The starting design was a 126-residue nanobody directed against the plasmid stabilization system protein ParE from Cyclobacteriaceae.

Target: MDERVIWTDEAEDQFFNVLDYWKNRTQSYSYPIKIKEELDQRILFILENPLIGKESEIPGVRSLNFLKYFKIIYGIYKGQLVILNFWDMRQDPEGNPFS

Starting design: QVQLVESGGGLVQAGGSLRLSCAASGRTIGWYDMGWFRQAPGKEREIVGAITAIKGNTYYADSVRGRVTISRDYAQNTVYLQMNSLKPEDTAVYYCAANISGTFGRLTSEENYDYWGQGTQVTVSS

Here is the predicted structure of the unmutated complex.
Amino acid sequence: MDERVIWTDEAEDQFFNVLDYWKNRTQSYSYPIKIKEELDQRILFILENPLIGKESEIPGVRSLNFLKYFKIIYGIYKGQLVILNFWDMRQDPEGNPFS
Amino acid sequence: QVQLVESGGGLVQAGGSLRLSCAASGRTIGWYDMGWFRQAPGKEREIVGAITAIKGNTYYADSVRGRVTISRDYAQNTVYLQMNSLKPEDTAVYYCAANISGTFGRLTSEENYDYWGQGTQVTVSS
């Protein structure tokens, strides 16, 4: 598998909005750093085991939860991992089409 | 969808110093791995240095190590490349680049950077 990870514009926006939200709420980079570090670990797991996430109703689209509240929506296209969405389920419970 | 704009390039005499700026709009600069690259006429683009998202760990290419420093200013949402002891061989167009997924990509590989500035010319005269 190609180790390069591609983020859709939507997923990038979602991820940064979550990081910005928690930095502003906690007035610290500590929790944003934890989120990023755990995300990185989950991405490594996906790269090694692409089918580890829960299969969705959309073929080839999978999800994986981490830190209880965060969800990665992804697919593998031409050997590349593509992050399709990123959710903090505490902030947008109705916006995830892949739950 | 971050936009990057480099500035601070120009003509400088050998032995001089120059600080390049990479201003980001649309997103907090600290959420990206950021790289500085340069391309001299007739040569391939090469890494100058990089700074990791959030923690700010830095890497510098051997050709410039000890002469350059990368830093960030969150208030101005800007990354800087401070260059000292400039040499004629440092003459190039300098680009800043950003990458969200760089924790698994190599910081030195331009193929891992998704967003690029237009570049700023640095010319070092002897």

All structures and binding effects here came from computed models, and none was measured. Numbering runs sequentially along each chain, without an antibody scheme.

The nanobody sat across a largely helical face. In CDR1, R27 paired with target D13, while W31 lay among target F16, L19, D20, K23, Y29 and P32. In CDR2, I54 rested on target I33 and K36, and K55 paired with target E37. CDR3 placed I100 against target W7, E12 and F16, and F104 against target D40, I43 and L44. Each design was compared with the best so far, called the reference.

## Design 1: position 54

I54L was predicted to be beneficial. In CDR2, leucine kept isoleucine's contacts with target I33 and K36 and also reached target Y29 and P32. Branching farther from the backbone probably let it cover more of this mostly nonpolar surface. This design became the reference.

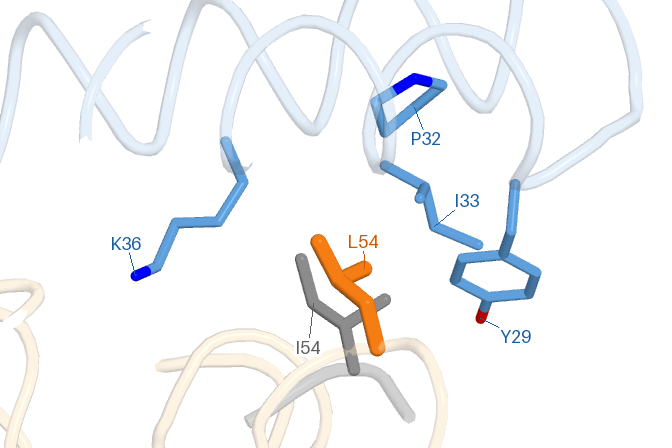
I54L beside target Y29, P32, I33 and K36, with the old side chain gray, the new one orange and target residues blue. Dashes in these pictures mark polar contacts in a single prediction; only those that persist from model to model count as bonds in the text.

## Design 2: positions 28 and 104

T28N+F104G was predicted to bind more tightly than the reference. In CDR1, T28 had only grazed target D20, whereas the asparagine amide hydrogen-bonded to target Y29. G104 gave up phenylalanine's packing on target D40 and L44, and binder R106 lost a salt bridge to target E3. The new hydrogen bond or a more flexible CDR3 may have outweighed these losses. Both mutations were carried forward.

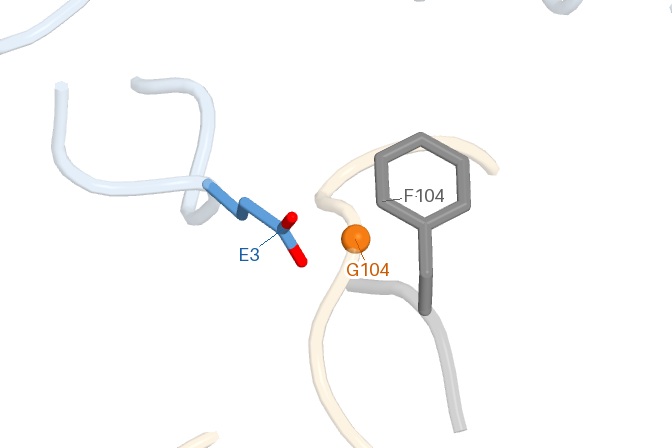
F104G near target E3, with the old binder laid onto the new pose.

## Design 3: positions 31 and 101

With W31F+S101Q, predicted engagement faded. Phenylalanine, smaller than tryptophan and lacking its ring NH, lost the hydrogen bond to target D20 and the packing on target K23 and P32. Q101, like serine, hydrogen-bonded to target K36 but no longer packed against it. Either mutation could have contributed, and neither was kept.

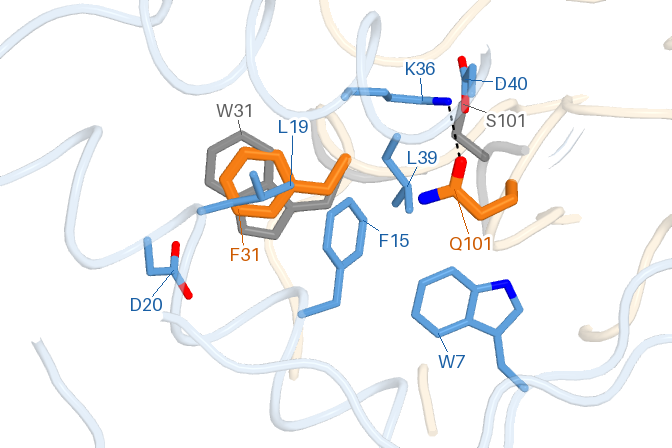
W31F+S101Q among target W7, F15, L19, D20, K36 and D40.

## Design 4: positions 103, 105 and 112

T103P+G105Q+N112D, set against the reference, was a stronger predicted binder. P103 traded threonine's backbone hydrogen bond with target V5 for packing on target D40, I43 and L44, the patch once covered by binder F104. D112 turned a glancing contact with target R4 into a salt bridge, while position 105 still made no steady contact. Nonpolar packing and charge pairing plausibly both helped, and all three CDR3 mutations entered the reference.

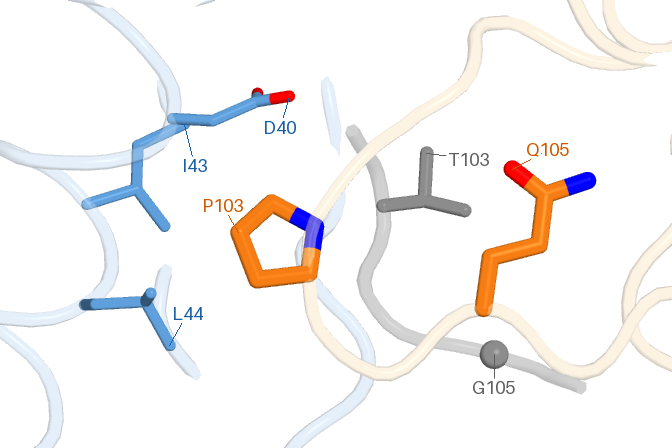
T103P+G105Q with target D40, I43 and L44, the old binder laid onto the new pose.

## Design 5: positions 28 and 54

In N28T+L54I, the modelled association was far weaker than in the reference. Restoring these starting residues removed the hydrogen bond from position 28 to target Y29 and the packing of position 54 on target P32. Binder W31 also lost hold of target D20 and K23, suggesting that these neighboring contacts supported one another. N28 and L54 stayed.

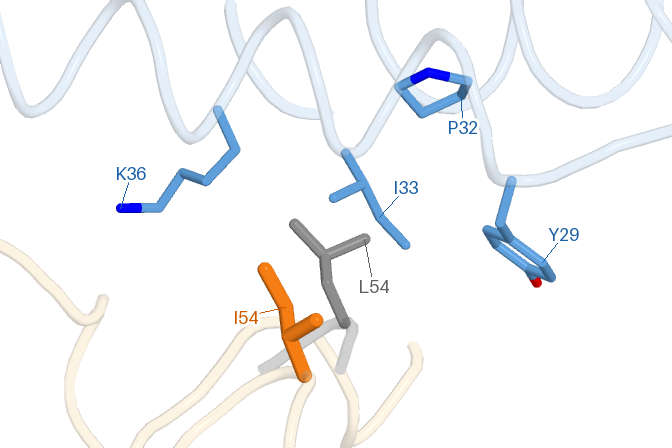
L54I beside target Y29, P32, I33 and K36.

## Design 6: positions 32 and 100

Y32R+I100V was predicted to be detrimental. R32 kept tyrosine's contact with target F16 and added a salt bridge to target E12. The shorter V100 still touched target W7 and F16 but exchanged target F15 for E12. The new charge pair may not have repaid poorer packing against these aromatic rings, and the design was dropped.

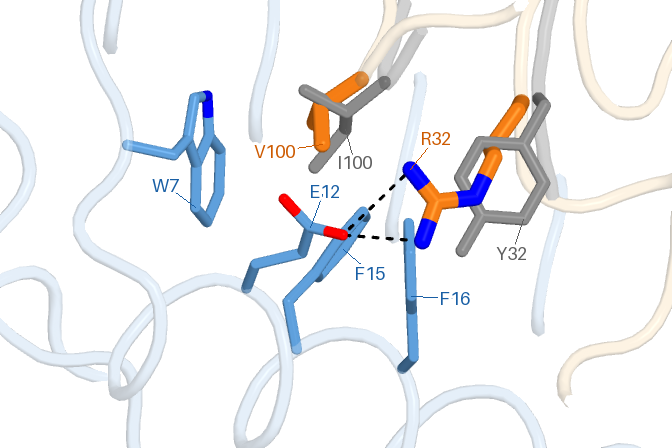
Y32R+I100V near target W7, E12, F15 and F16.

## Design 7: position 28

N28Y was expected to bind far more loosely than the reference. Tyrosine packed against target Y29 in place of asparagine's hydrogen bond, and binder K55 slipped off target I33. This lone mutation suggested that a compact polar partner suited target Y29 better than a bulky ring. N28 was retained.

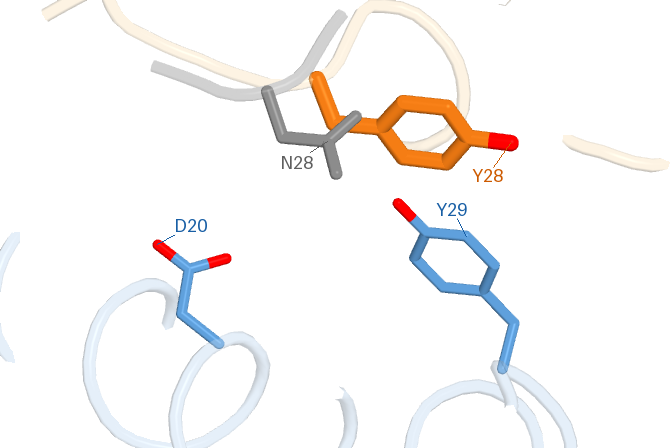
N28Y beside target D20 and Y29.

## Design 8: position 27

With R27H, engagement was expected to weaken. Arginine had formed salt bridges with target D13 and D20 and a hydrogen bond with target N17. Histidine kept only a hydrogen bond to target D13 and packing on target F16. Shorter and mostly neutral, it probably could not span this acidic stretch of helix, and R27 remained.

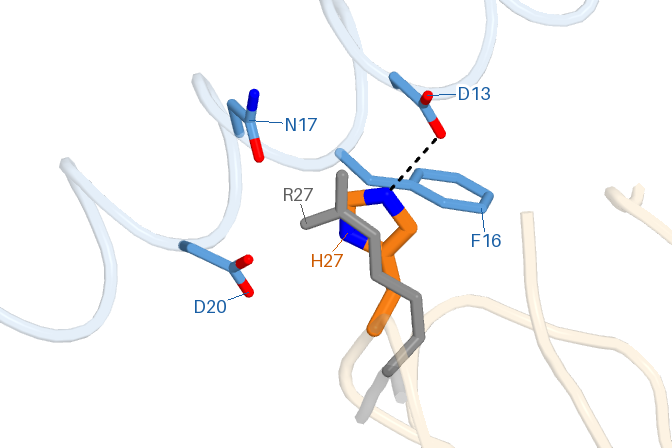
R27H facing target D13, F16, N17 and D20.

## Design 9: positions 55, 99 and 114

K55D+N99E+D114N was a weaker predicted binder than the reference. Reversing the charge at position 55 removed the salt bridge to target E37 and the packing on target I33. In CDR3, E99 and N114 merely brushed target V5 and D9, respectively, and in CDR1, R27 and W31 lost their bonds to target D20. Placing an acid near acidic target residues was a plausible cause, though it was not tested alone. Nothing was carried forward.

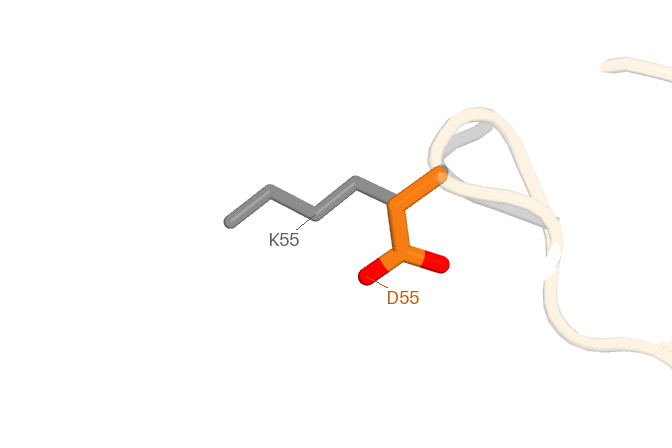
K55D, with the old binder laid onto the new pose and no target residue close enough to draw.

## Design 10: positions 114 and 115

In D114V+Y115N, modelled binding was about as strong as in the reference. Position 114 made no steady contact before or after, while N115 lost tyrosine's hydrogen bond and packing with target E12. That contact at the end of CDR3 was apparently dispensable here. The reference was unchanged.

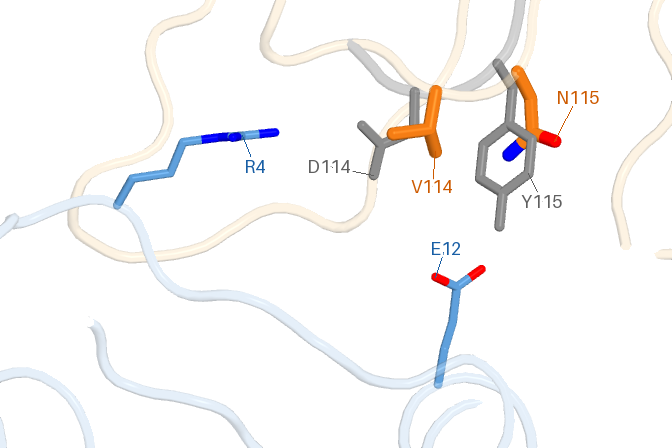
D114V+Y115N near target R4 and E12.

## Design 11: positions 101 and 114

S101G+D114S was predicted to be beneficial. G101 preserved the backbone hydrogen bond to target K36, and position 114 still had no steady partner. Nearby, binder G104 and Q105 gained hydrogen bonds to the backbone of target V5, and binder I100 gained packing on target E12. Glycine may have let CDR3 settle closer, although D114S could also have contributed. Both joined the reference.

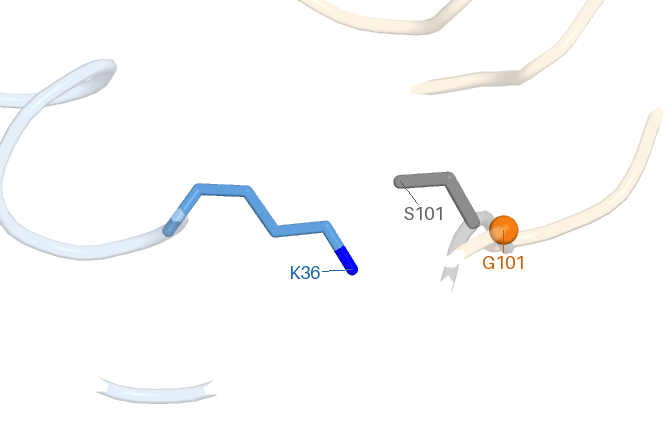
S101G beside target K36.

## Design 12: positions 28 and 102

N28Q+G102T was predicted to bind far more loosely than the reference. Glutamine, an amide one carbon longer, missed the hydrogen bond to target Y29. Where glycine had skimmed target K36 and D40, T102 packed on target V5 and I43 and hydrogen-bonded to target W7, but binder G104 lost its backbone bond to target V5. The added contacts apparently did not offset the losses, and both mutations were discarded.

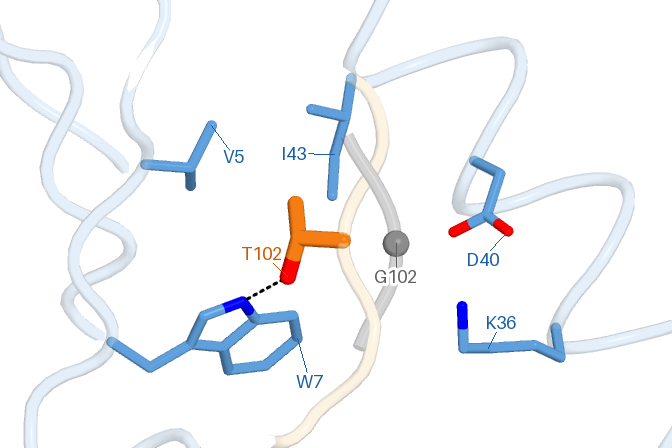
G102T among target V5, W7, K36, D40 and I43.

## Design 13: positions 100, 112 and 115

With I100L+D112M+Y115S, predicted engagement fell sharply. L100 touched the same target residues as isoleucine, but M112 lost the salt bridge to target R4, and S115 the hydrogen bond to target E12. Binder G104 and Q105 also let go of target V5. Since the Y115 contact had seemed dispensable, the lost charge pair and backbone bonds were likelier causes. The reference stood.

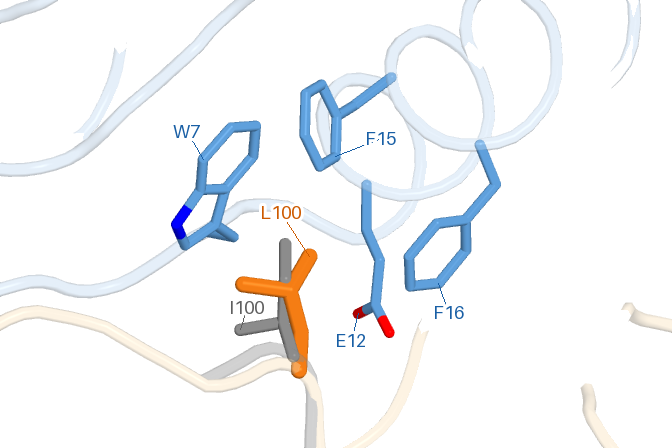
I100L against target W7, E12, F15 and F16.

## Design 14: positions 101, 103 and 115

G101Q+P103A+Y115R, set against the reference, was a much weaker predicted binder. Q101 kept the backbone bond to target K36, while A103 held target I43 and L44 but lost target D40. R115 exchanged the hydrogen bond to target E12 for a salt bridge to target D9. Binder G104 again parted from target V5, so replacing glycine and proline may have reshaped the loop. None was kept.

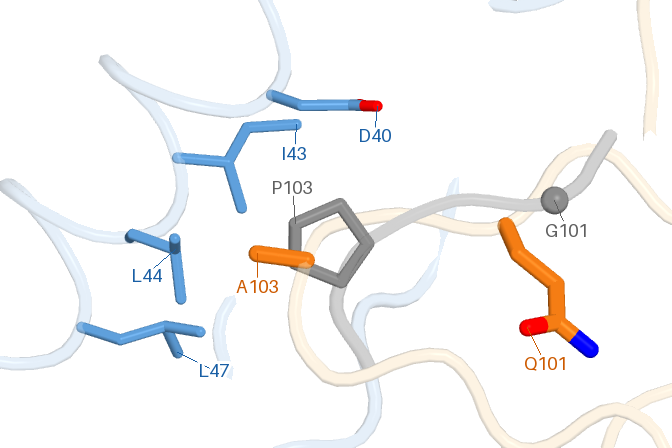
G101Q+P103A with target D40, I43, L44 and L47.

## Design 15: positions 31 and 100

In W31Y+I100Y, the modelled association was far weaker than in the reference. Y31 hydrogen-bonded to target D20 but lacked tryptophan's reach to target K23, Y29 and P32. The bulkier Y100 added target F15 and K36 while losing target E12, and the bond between binder G104 and target V5 disappeared. Reduced coverage in CDR1 and crowding in CDR3 were both plausible, and the design was set aside.

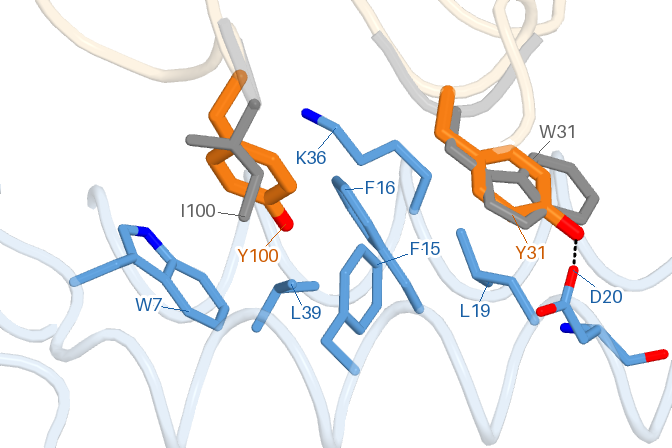
W31Y+I100Y among target W7, F15, F16, L19, D20 and K36.

## Design 16: positions 31 and 105

W31H+Q105V was predicted to be strongly detrimental. Histidine likewise kept a hydrogen bond to target D20 but lost target K23, Y29 and P32. Valine could not replace glutamine's hydrogen bond to the backbone of target V5. Binder R27 and N28 also lost polar contacts, suggesting a wider loosening of CDR1. The reference was retained.

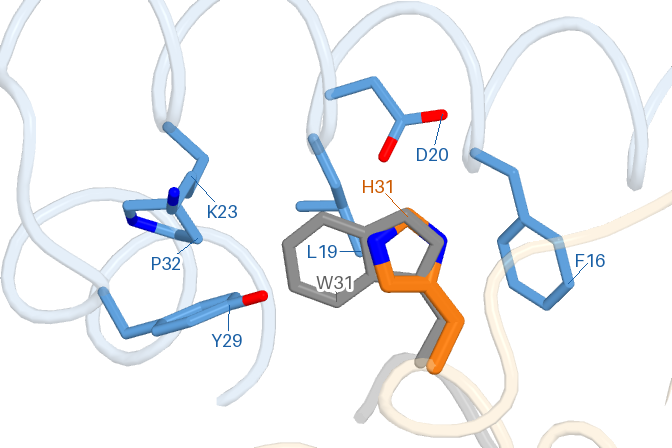
W31H near target F16, L19, D20, K23, Y29 and P32.

## Design 17: positions 104, 105 and 112

G104Q+Q105F+D112W was expected to bind more loosely than the reference. The hydrogen bonds to target V5 and the salt bridge to target R4 vanished. Q104 only grazed target E3, and neither new aromatic ring found a steady partner. This target loop seemed to favor polar pairing over bulk, and the mutations were dropped.

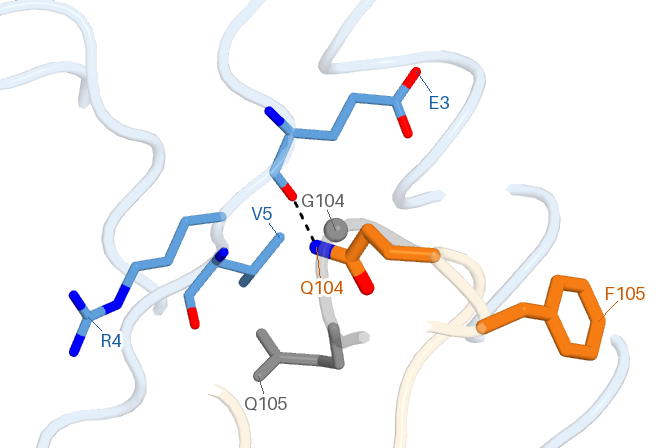
G104Q+Q105F near target E3, R4 and V5, with the old binder laid onto the new pose.

## The resulting design

Design 11 was the best overall, carrying T28N+I54L+S101G+T103P+F104G+G105Q+N112D+D114S. Its interface was modelled with confidence, and its predicted binding was far better than that of the starting design.

Final design: QVQLVESGGGLVQAGGSLRLSCAASGRNIGWYDMGWFRQAPGKEREIVGAITALKGNTYYADSVRGRVTISRDYAQNTVYLQMNSLKPEDTAVYYCAANIGGPGQRLTSEEDYSYWGQGTQVTVSS

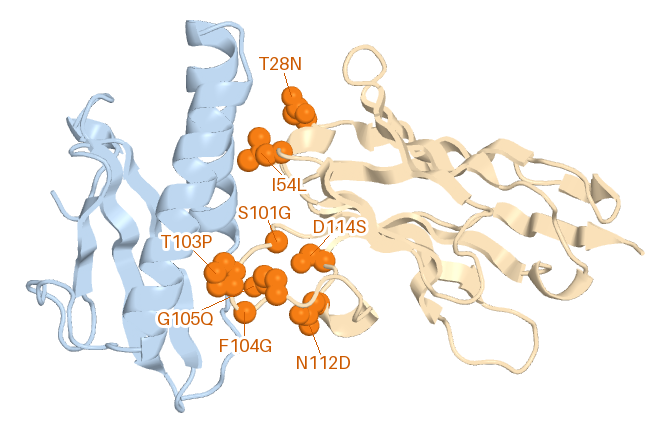
The whole final complex, with the target pale blue, the binder pale orange and side chains that differ from the start shown as orange spheres.

In CDR1, the predictions favored a long cation, R27, across target D13 and D20, and a short amide, N28, at target Y29. They also favored W31, whose broad ring both covered the surface from target F16 to P32 and bonded to target D20. In CDR2, they favored leucine at 54 against target P32 and I33, and a positive charge at 55 facing target E37.

In CDR3, the favored arrangement put I100 against target W7 and F16, P103 on target I43 and L44, and an acid at 112 opposite target R4. Glycines at 101, 102 and 104 accompanied a close fit in which binder G104 and Q105 bonded to the backbone of target V5. Positions 114 and 115 appeared more tolerant.

The predictions argued against smaller rings at 31, bulk at 28, loss of the complementary charges, and larger residues in place of the CDR3 glycines. Only the preferences at 27, 28 and 54 were tested by single mutations, so the rest remained inferences from combined changes.